The target is a phasin family protein from Actinomycetes.

Target sequence: MADSTSNKSTGGAADKGADKGAFDEAVARGQEVFETTEARIRELNEQIIDAAKKTGSTSLDTYEKALSSILEYETKAAEATQIDFVNAVTKAHVSFVTDMSKAFTDAAREMLK

Starting minibinder: SFKEFLEMEKRFARLTAKEAGLDDDDAEEFIAKAERIEKKFDPFEAFLLIPLLFIEFLLKIAKKLKKKKKKKNN

Co-folded model of the target and the binder:
């Protein structure tokens, strides 16, 4: 495998050392993960909605796990920046999204009764 | 409601850029993408996708903060 050299001379990261390189990689990975994950979420959500009509709350559990994975990724991406402000914003945003998602999933469970 | 969630996300993005001492180019980009998602996807899909957009926005803010660290007073 020749890919071990892929991080050699990590271009733009050279002047600030590994910290800068890890940050730039997190930014690039975030954009690529978003694009890949968006397509996966569209497919997963279509399957979840169809399954919810057939299986009820079990599909909402899967939905909640998917959201939790996204929020965990958000937290880890923010931690990779090593910027306290970004981490603080992330914690508030994760809490807000979590609270709102409970309102949405509770409403969906009511509709499935 | 999801409209209230979306409005709060928009405010959150703008406040984040303002508190970072940055222009709101990245926040407006996030908002535009989130509005497109609202129109194309149902609320459950959008509720998964919008946090992903926010991650992208946060990483752009983080990148700019590392470049613009010297002239901020707050």
């Amino acid at each position: 495998m020749a890919d071990s050299t892929s991080n050699k001379s990590t271009g733009g990261a050279a002047d600030k050392g590994a910290d800068k390189g890890a940050f730039d990689e997190a930014v690039a990975r975030g954009q690529e993960v978003f694009e890949t994950t968006e397509a996966r979420i569209r497919e997963l959500n279509e399957q979840i909605i169809d399954a919810a009509k057939k299986t009820g709350s079990t599909s909402l559990d899967t939905y909640e796990k998917a959201l939790s994975s996204i929020l965990e990724y958000e937290t880890k991406a923010a931690e990779a920046t090593q910027i306290d402000f970004v981490n603080a914003v992330t914690k508030a945003h994760v809490s807000f999204v979590t609270d709102m998602s409970k309102a949405f999933t509770d409403a969906a469970r009511e509709m499935l009764k | 409601s999801f409209k209230e969630f979306l409005e709060m996300e928009k405010r959150f993005a703008r406040l984040t850029a303002k508190e970072a001492g940055l222009d709101d180019d990245d926040a407006e980009e996030f908002i535009a993408k989130a509005e497109r998602i609202e129109k194309k996807f149902d609320p459950f899909e959008a509720f998964l996708l919008i946090p992903l957009l926010f991650i992208e926005f946060l990483l752009k803010i983080a990148k700019k903060l590392k470049k613009k660290k010297k002239k901020k007073n707050n």

All structures and binding outcomes here are a model's predictions, and none has been measured in an experiment.

What happens when the binder takes alanine in place of Glu19, leucine in place of Phe47 and threonine in place of Ile55? Predicted affinity is higher, and this design becomes the template. Ala19 still meets the target's Phe85, and Thr55 its Tyr73 and Glu74. Leu47 keeps the target's Ser101 and Phe104 but gives up Leu67, Val97 and Met100. Smaller side chains may let the helices settle together, though no single change can claim the gain.

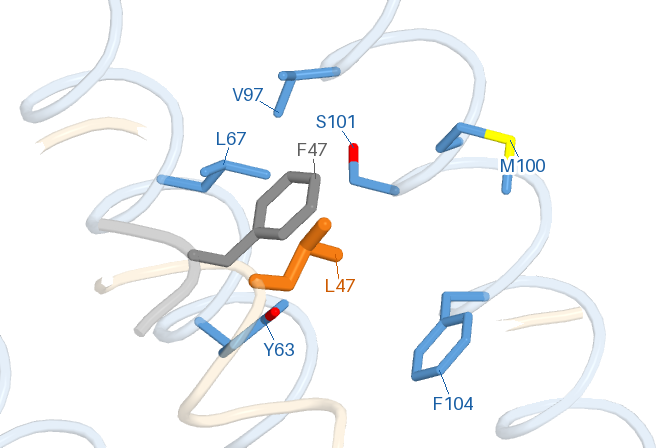
Leucine (new, orange) in place of Phe47 (old, gray), with target residues in blue, including Met100 and Phe104. In every panel, a dashed line is a polar contact in that particular model; the text follows the consensus of the predictions, so the two can differ.

How does that template respond to valine in place of Leu49, histidine in place of Thr55 and glutamine in place of Ala62? The modelled interface deteriorates sharply, so the template stays. Position 49 has no steady contact either way. His55 loses the target's Tyr73, while Gln62 reaches beyond Thr81 to Ile83 and Val86. The binder's Leu65 and Lys66 lose their partners, as though the added bulk props the helix away.

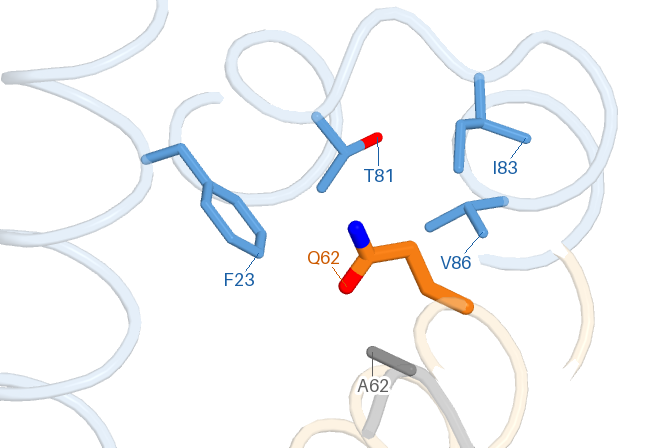
Glutamine in place of Ala62, near the target's Thr81, Ile83 and Val86.

What about alanine in place of Glu4, methionine in place of Phe12 and threonine in place of Pro51? These are predicted to strengthen binding, and all are carried forward. Position 4 stays clear of the target, and Met12 inherits the contacts with its Ala92 and His93. Thr51 trades the target's Leu71 and Val97 for Ile70. Proline lacks the backbone hydrogen that knits a helix together, so removing it may steady the binder's third helix.

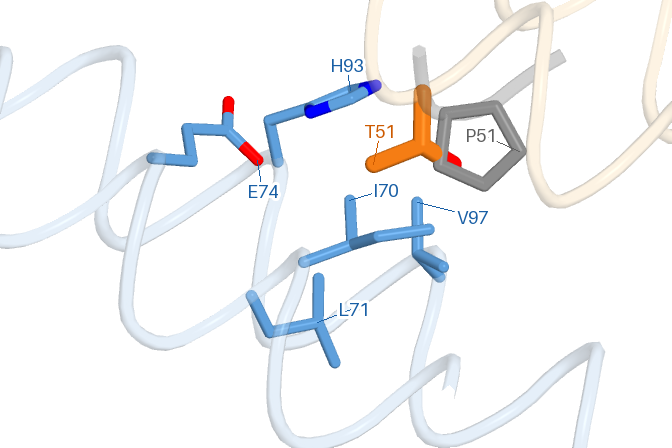
Threonine in place of Pro51, with the target's Ile70, Leu71 and Val97.

Where do glutamine in place of Glu9, isoleucine in place of Leu59 and leucine in place of Ala62 lead? Predicted affinity is much lower. Gln9 keeps the hydrogen bond to the target's His93 but leaves Phe96. Ile59 only grazes the target's Ala77, where leucine lay against both it and Gly30, and Leu62 exchanges Phe23 for Ala80. The binder shifts, and its first helix loses hold of the target's Phe85.

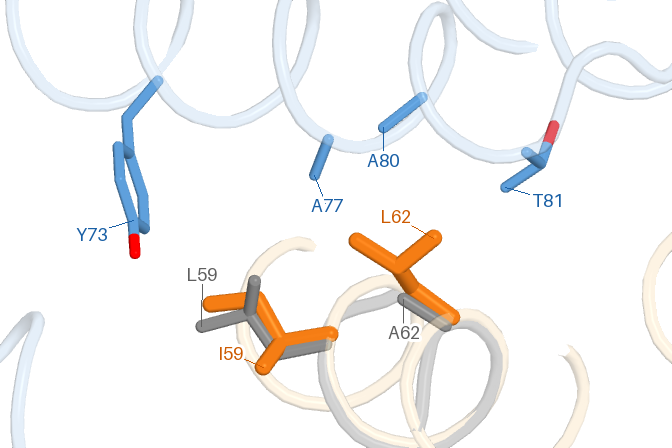
Leucine in place of Ala62 and isoleucine in place of Leu59, near the target's Ala77 and Thr81, with the old binder overlaid on the new pose.

Suppose glutamine in place of Glu9 comes instead with phenylalanine in place of Leu53 and glutamate in place of Leu59? This design is far inferior by the score. Phe53 loses leucine's faint touch on the target's Phe34, and charged Glu59 hardly meets the nonpolar Ala77. The binder again slides off the target's Phe85, which casts suspicion on what the two rounds share: Gln9 and the loss of Leu59.

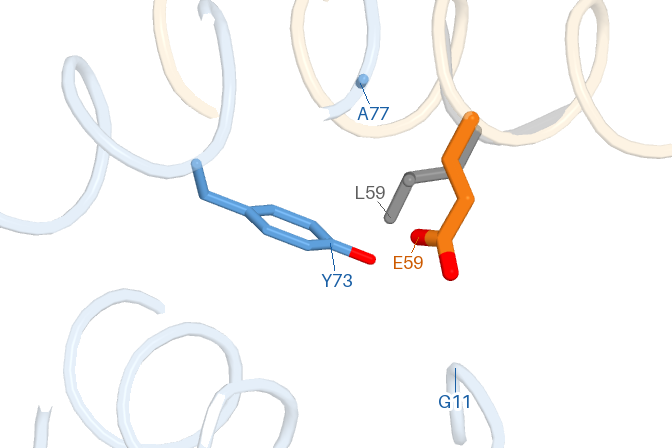
Glutamate in place of Leu59 beside the target's Tyr73 and Ala77, with the old binder overlaid on the new pose.

What follows from isoleucine in place of Thr16, phenylalanine in place of Leu47 and glutamine in place of Leu59? The changes are predicted to weaken binding. Ile16 keeps the target's Phe85 and Val89, Phe47 regains Val97 and Met100, and Gln59 hydrogen-bonds to the backbone of Ala77. Yet the binder's Phe54 and Leu58 both leave the target's Val89. Contacts gained in one spot may cost the fit in another.

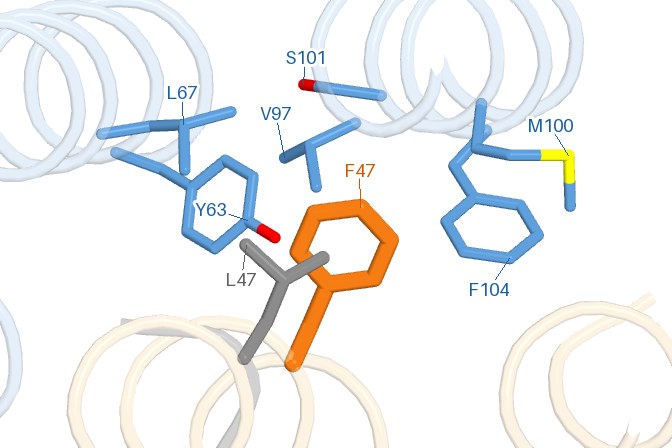
Phenylalanine in place of Leu47, among the target's Leu67, Val97, Met100 and Phe104.

How does the binder fare with tyrosine in place of Met8, histidine in place of Phe44 and alanine in place of Ile61? The modelled interface deteriorates. Tyr8 adds a hydrogen bond to the backbone of the target's Ala92, but the binder moves, and Ala61 loses a marginal contact with Phe85. His44 holds the target's Tyr63 while releasing Leu60 and Phe104, a greasy patch that probably suits phenylalanine better.

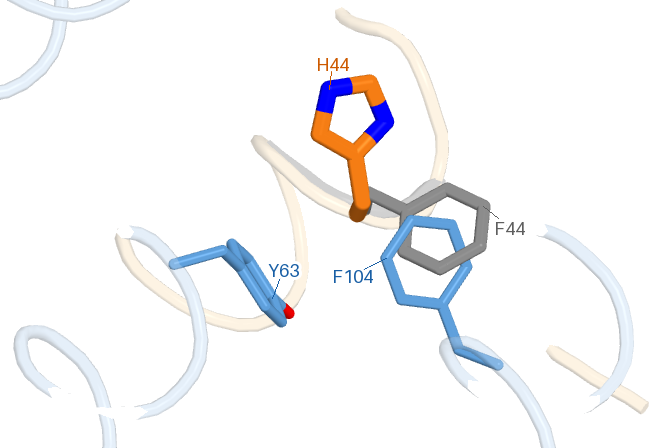
Histidine in place of Phe44 near the target's Tyr63 and Phe104, with the old binder overlaid on the new pose.

And with threonine in place of Glu9, glutamine in place of Phe54 and leucine in place of Lys63? Predicted affinity is far lower. Thr9 still bonds to the target's His93 but no longer rests on it or on Phe96. Gln54 bonds to the target's Glu74 and His93 while leaving Val89, and Leu63 moves from Phe23 to Gln31 as the pose changes. The new hydrogen bonds seem a poor exchange for nonpolar packing.

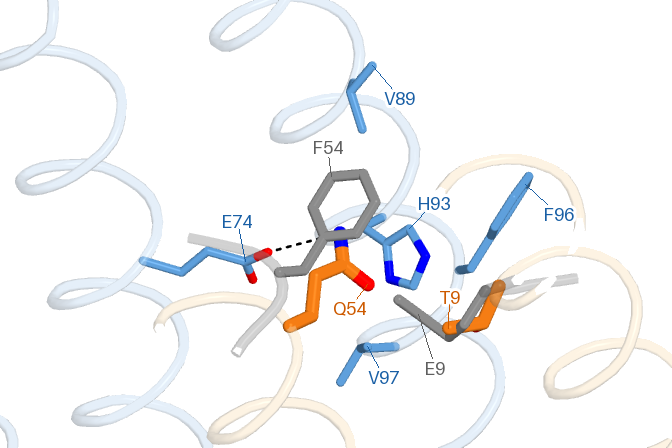
Glutamine in place of Phe54 and threonine in place of Glu9, around the target's Glu74, Val89 and His93.

What comes of valine in place of Ser1, phenylalanine in place of Leu48 and arginine in place of Thr55? The design is markedly inferior by the score. Val1 settles on the target's Phe104, Phe48 adds Ala66 to leucine's contacts, and Arg55 bonds to the backbone of Gly30. However, the binder's Glu45 loses its hydrogen bond to the target's Asn45, and Thr51 leaves Ile70. The larger side chains may be crowding their neighbours out.

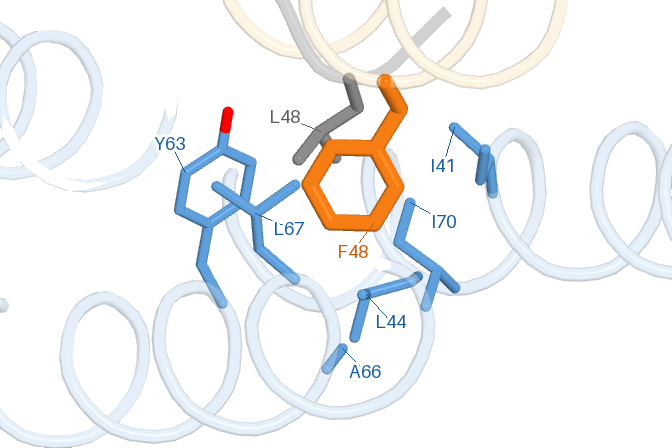
Phenylalanine in place of Leu48, among the target's Ile41, Tyr63, Leu67 and Ile70.

What is the effect of glutamate in place of Asp25, glutamate in place of Lys39 and arginine in place of Lys66? Predicted affinity is about the same, and the template is retained. Positions 25 and 39, on the second helix, have no lasting contact with the target before or after. Arg66 lies on the target's Phe23 as lysine did, offering a similarly long, positive side chain.

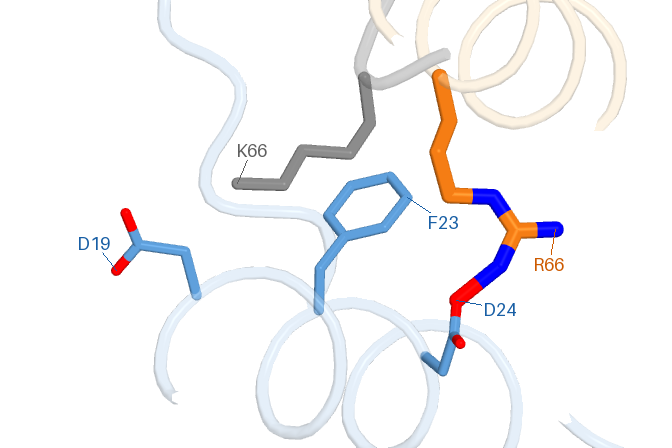
Arginine in place of Lys66, near the target's Phe23 and Asp24.

How about leucine in place of Glu9, lysine in place of Glu45 and aspartate in place of Glu56? They are predicted to weaken binding greatly. Leu9 touches the target's His93 but cannot hydrogen-bond to it. Lys45 lets go of the target's Asn45, and the shorter Asp56 no longer reaches Phe34. Losing polar anchors on both contacting helices is a plausible cause.

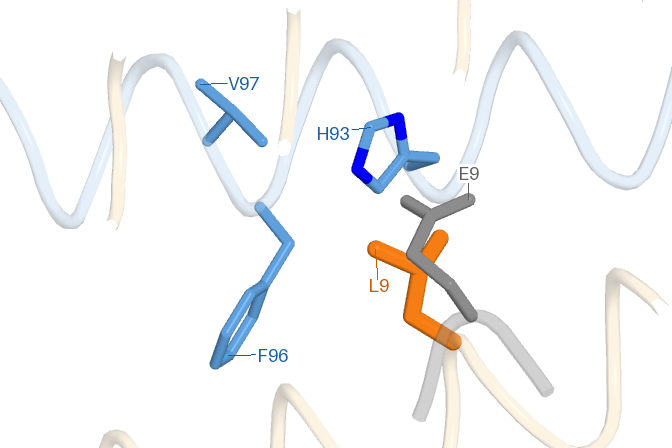
Leucine in place of Glu9, beside the target's His93 and Phe96.

What do alanine in place of Ser1, tryptophan in place of Phe5 and glycine in place of Ala20 do? The modelled interface deteriorates severely. Position 1 remains peripheral. Trp5 adds the target's Val97 to Phe96 and Met100, while Gly20, lacking alanine's methyl group, loses Phe85. The binder shifts, and its Met8 and Glu9 leave the target's Phe96. A bulky ring and a helix-loosening glycine could each unseat the first helix.

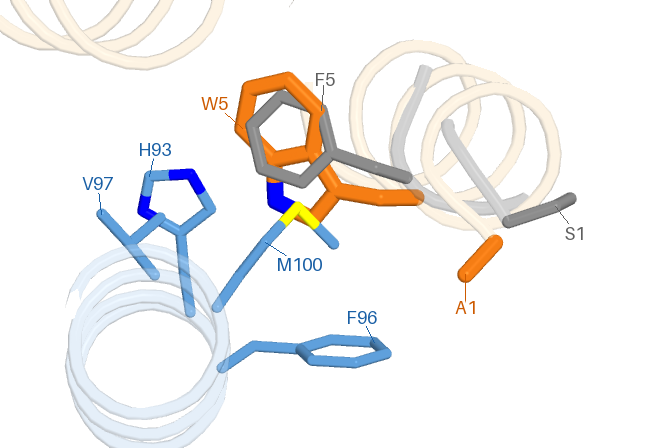
Tryptophan in place of Phe5 and alanine in place of Ser1, near the target's Phe96 and Met100, with the old binder overlaid on the new pose.

What if the binder has methionine in place of Leu52, isoleucine in place of Leu53 and tyrosine in place of Lys63? The score is essentially level, so the template stands. Leu52 touched the target's Phe34, Thr37, Glu38, Ile41, Ile70 and Tyr73, whereas Met52 keeps only Ile70. Neither of the other new side chains holds a steady contact. The contacts do not explain why so much can be lost so cheaply.

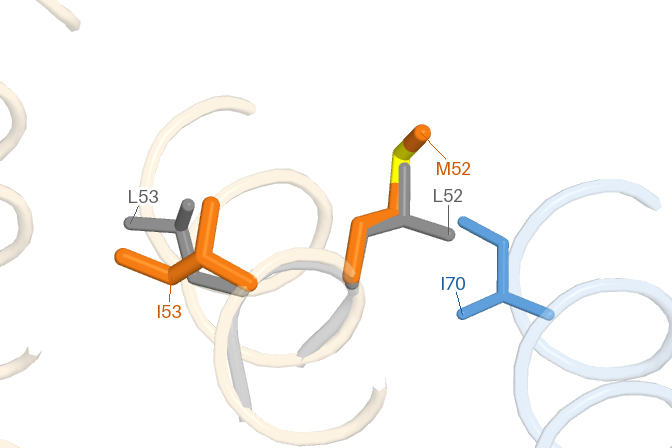
Methionine in place of Leu52 and isoleucine in place of Leu53, with the target's Ile70 and the old binder overlaid on the new pose.

What results from leucine in place of Phe2, tyrosine in place of Glu45 and isoleucine in place of Lys66? Predicted affinity is lower. Leu2 loses the target's Phe104, Tyr45 loses the bond to Asn45, and Ile66 swaps Phe23 for Ile83 as the binder repositions. Like lysine before it, tyrosine finds no partner at position 45, suggesting that glutamate suits the target's amide there.

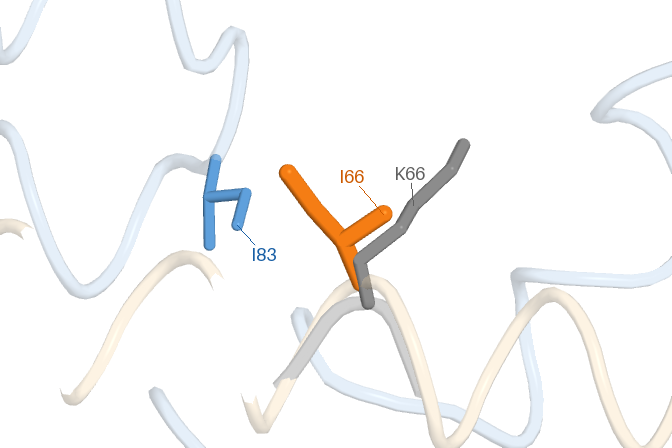
Isoleucine in place of Lys66 by the target's Ile83, with the old binder overlaid on the new pose.

How do proline in place of Leu59, glutamate in place of Lys63 and arginine in place of Lys66 compare? Predicted binding hardly changes, and neither does the template. Pro59 moves from the target's Gly30 and Ala77 to Gln31, and Glu63 leaves Phe23 to brush Val27. Arg66 keeps the target's Phe23 and forms a salt bridge with Asp24, perhaps offsetting losses elsewhere. Leu59 is evidently not indispensable.

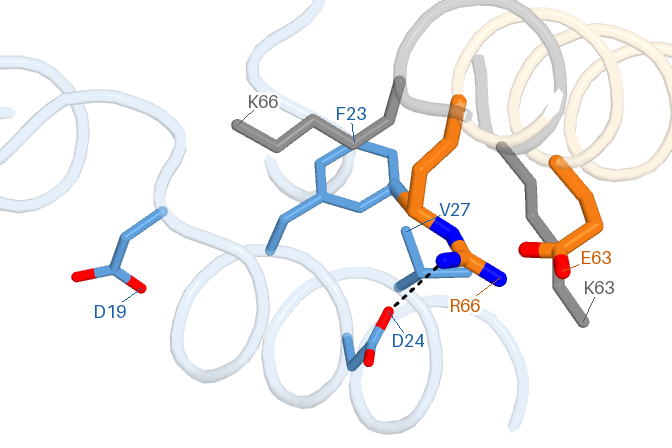
Arginine in place of Lys66 and glutamate in place of Lys63, near the target's Phe23, Asp24 and Val27.

What happens with aspartate in place of Phe44, isoleucine in place of Leu52 and arginine in place of Thr55? This design is inferior by the score. Asp44, like histidine earlier, makes a backbone hydrogen bond to the target's Tyr63 but abandons Leu60 and Phe104. Ile52 covers less of the target, and Arg55 meets the same residues as threonine. Putting a charge on the hydrophobic patch at position 44 is a likely cost.

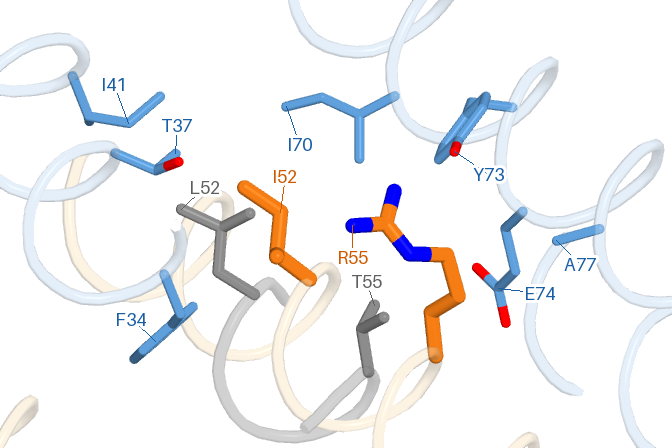
Isoleucine in place of Leu52 and arginine in place of Thr55, with the target's Phe34, Ile70, Tyr73 and Glu74.

And lysine in place of Glu9, serine in place of Leu48 and arginine in place of Leu59? These are predicted to weaken binding drastically. Lys9 bonds to the target's His93 and gains a salt bridge with Glu74, but the binder is displaced and Arg59 merely skims Ala77. Small, polar Ser48 gives up the target's Ile41, Tyr63 and Leu67, probably leaving that hydrophobic pocket unfilled.

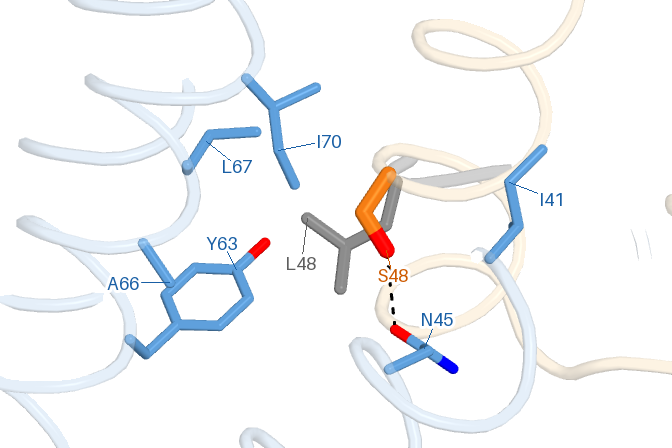
Serine in place of Leu48, among the target's Ile41, Asn45, Tyr63 and Ile70.

Where does the binder stand with glycine in place of Met8, valine in place of Leu47 and arginine in place of Lys66? The modelled interface improves, giving a new template. Gly8 nearly loses the target's Phe96, Val47 retains only Phe104, and Arg66 stays on Phe23. Meanwhile the binder's Phe5 gains the target's Phe104, and Leu48 gains Ala66. Since Arg66 also appears in two neutral rounds, the trimming at 8 and 47 is the likelier source, perhaps by making room for neighbours.

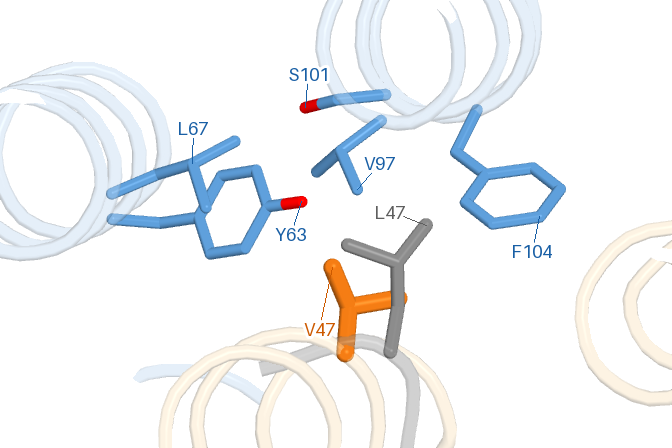
Valine in place of Leu47, near the target's Leu67, Ser101 and Phe104.

How does this template take tryptophan in place of Phe5, arginine in place of Glu9 and leucine in place of Asp42? Predicted affinity is much lower, and the changes are dropped. Trp5 bonds to the backbone of the target's Phe96 and touches Val97 but loses Phe104. Leu42 gives up a slight contact with the target's Asn45. Arg9 preserves glutamate's contacts with the target's His93 and Phe96, so if it contributes to the decline, its charge or size may be responsible.

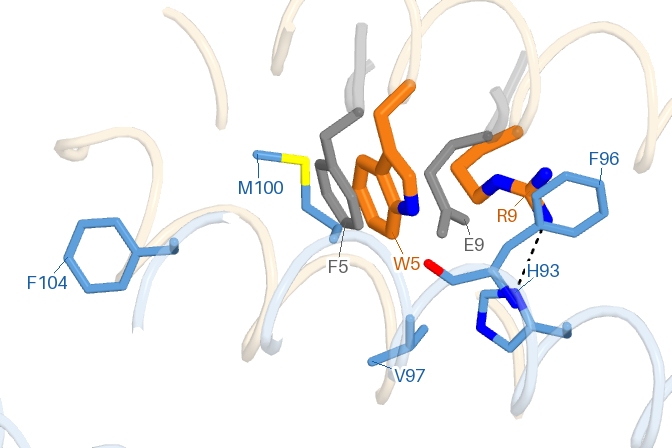
Tryptophan in place of Phe5 and arginine in place of Glu9, by the target's His93, Phe96 and Met100.

The best design is the template containing Gly8, Val47 and Arg66, which also carries Ala4, Met12, Ala19, Thr51 and Thr55 from earlier rounds. It is far superior to the start by the score, and its interface is modelled with confidence.

Final minibinder: SFKAFLEGEKRMARLTAKAAGLDDDDAEEFIAKAERIEKKFDPFEAVLLITLLFTEFLLKIAKKLRKKKKKKNN

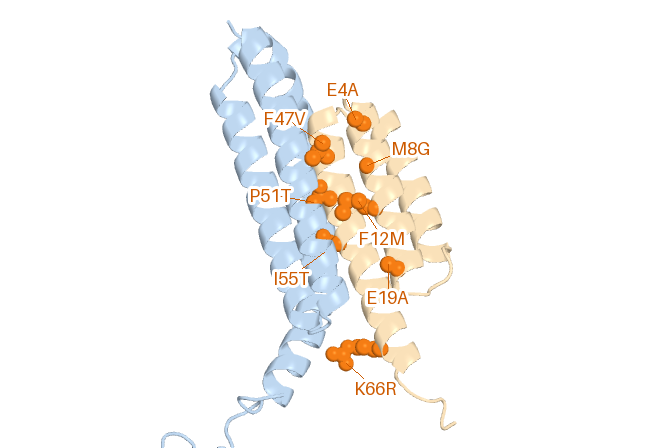
The final complex, with the target pale blue, the binder pale orange and side chains that differ from the start as orange spheres.

So what does this target want from a binder? The predictions favor two helices laid closely along its largely hydrophobic surface, though every lesson rests on changes made in groups. On the first helix, they favor Phe5 against the target's Phe96, Met100 and Phe104, with Met12, Thr16 and Ala20 following the stretch from His93 to Phe85. They also favor Glu9 at the target's His93: every design replacing it has much lower predicted affinity, even when the hydrogen bond survives.

On the third helix, they favor Phe44 on the target's Leu60, Tyr63 and Phe104, Glu45 bonded to its Asn45, Leu48 in the pocket lined by its Ile41, Leu67 and Ile70, and Phe54 against its Val89 and His93. Compact side chains are preferred at binder positions 8, 47, 55 and 62, threonine over proline at 51, and lysine or arginine at 66. Positions 25, 39 and 63 appear tolerant, as does 52 toward methionine.

The predictions argue against polar replacements at 44, 48 and 54, and against extra bulk at 5, 48, 55 and 62, even when it brings new contacts. Here, improvements tend to come with smaller side chains placed around the established anchors.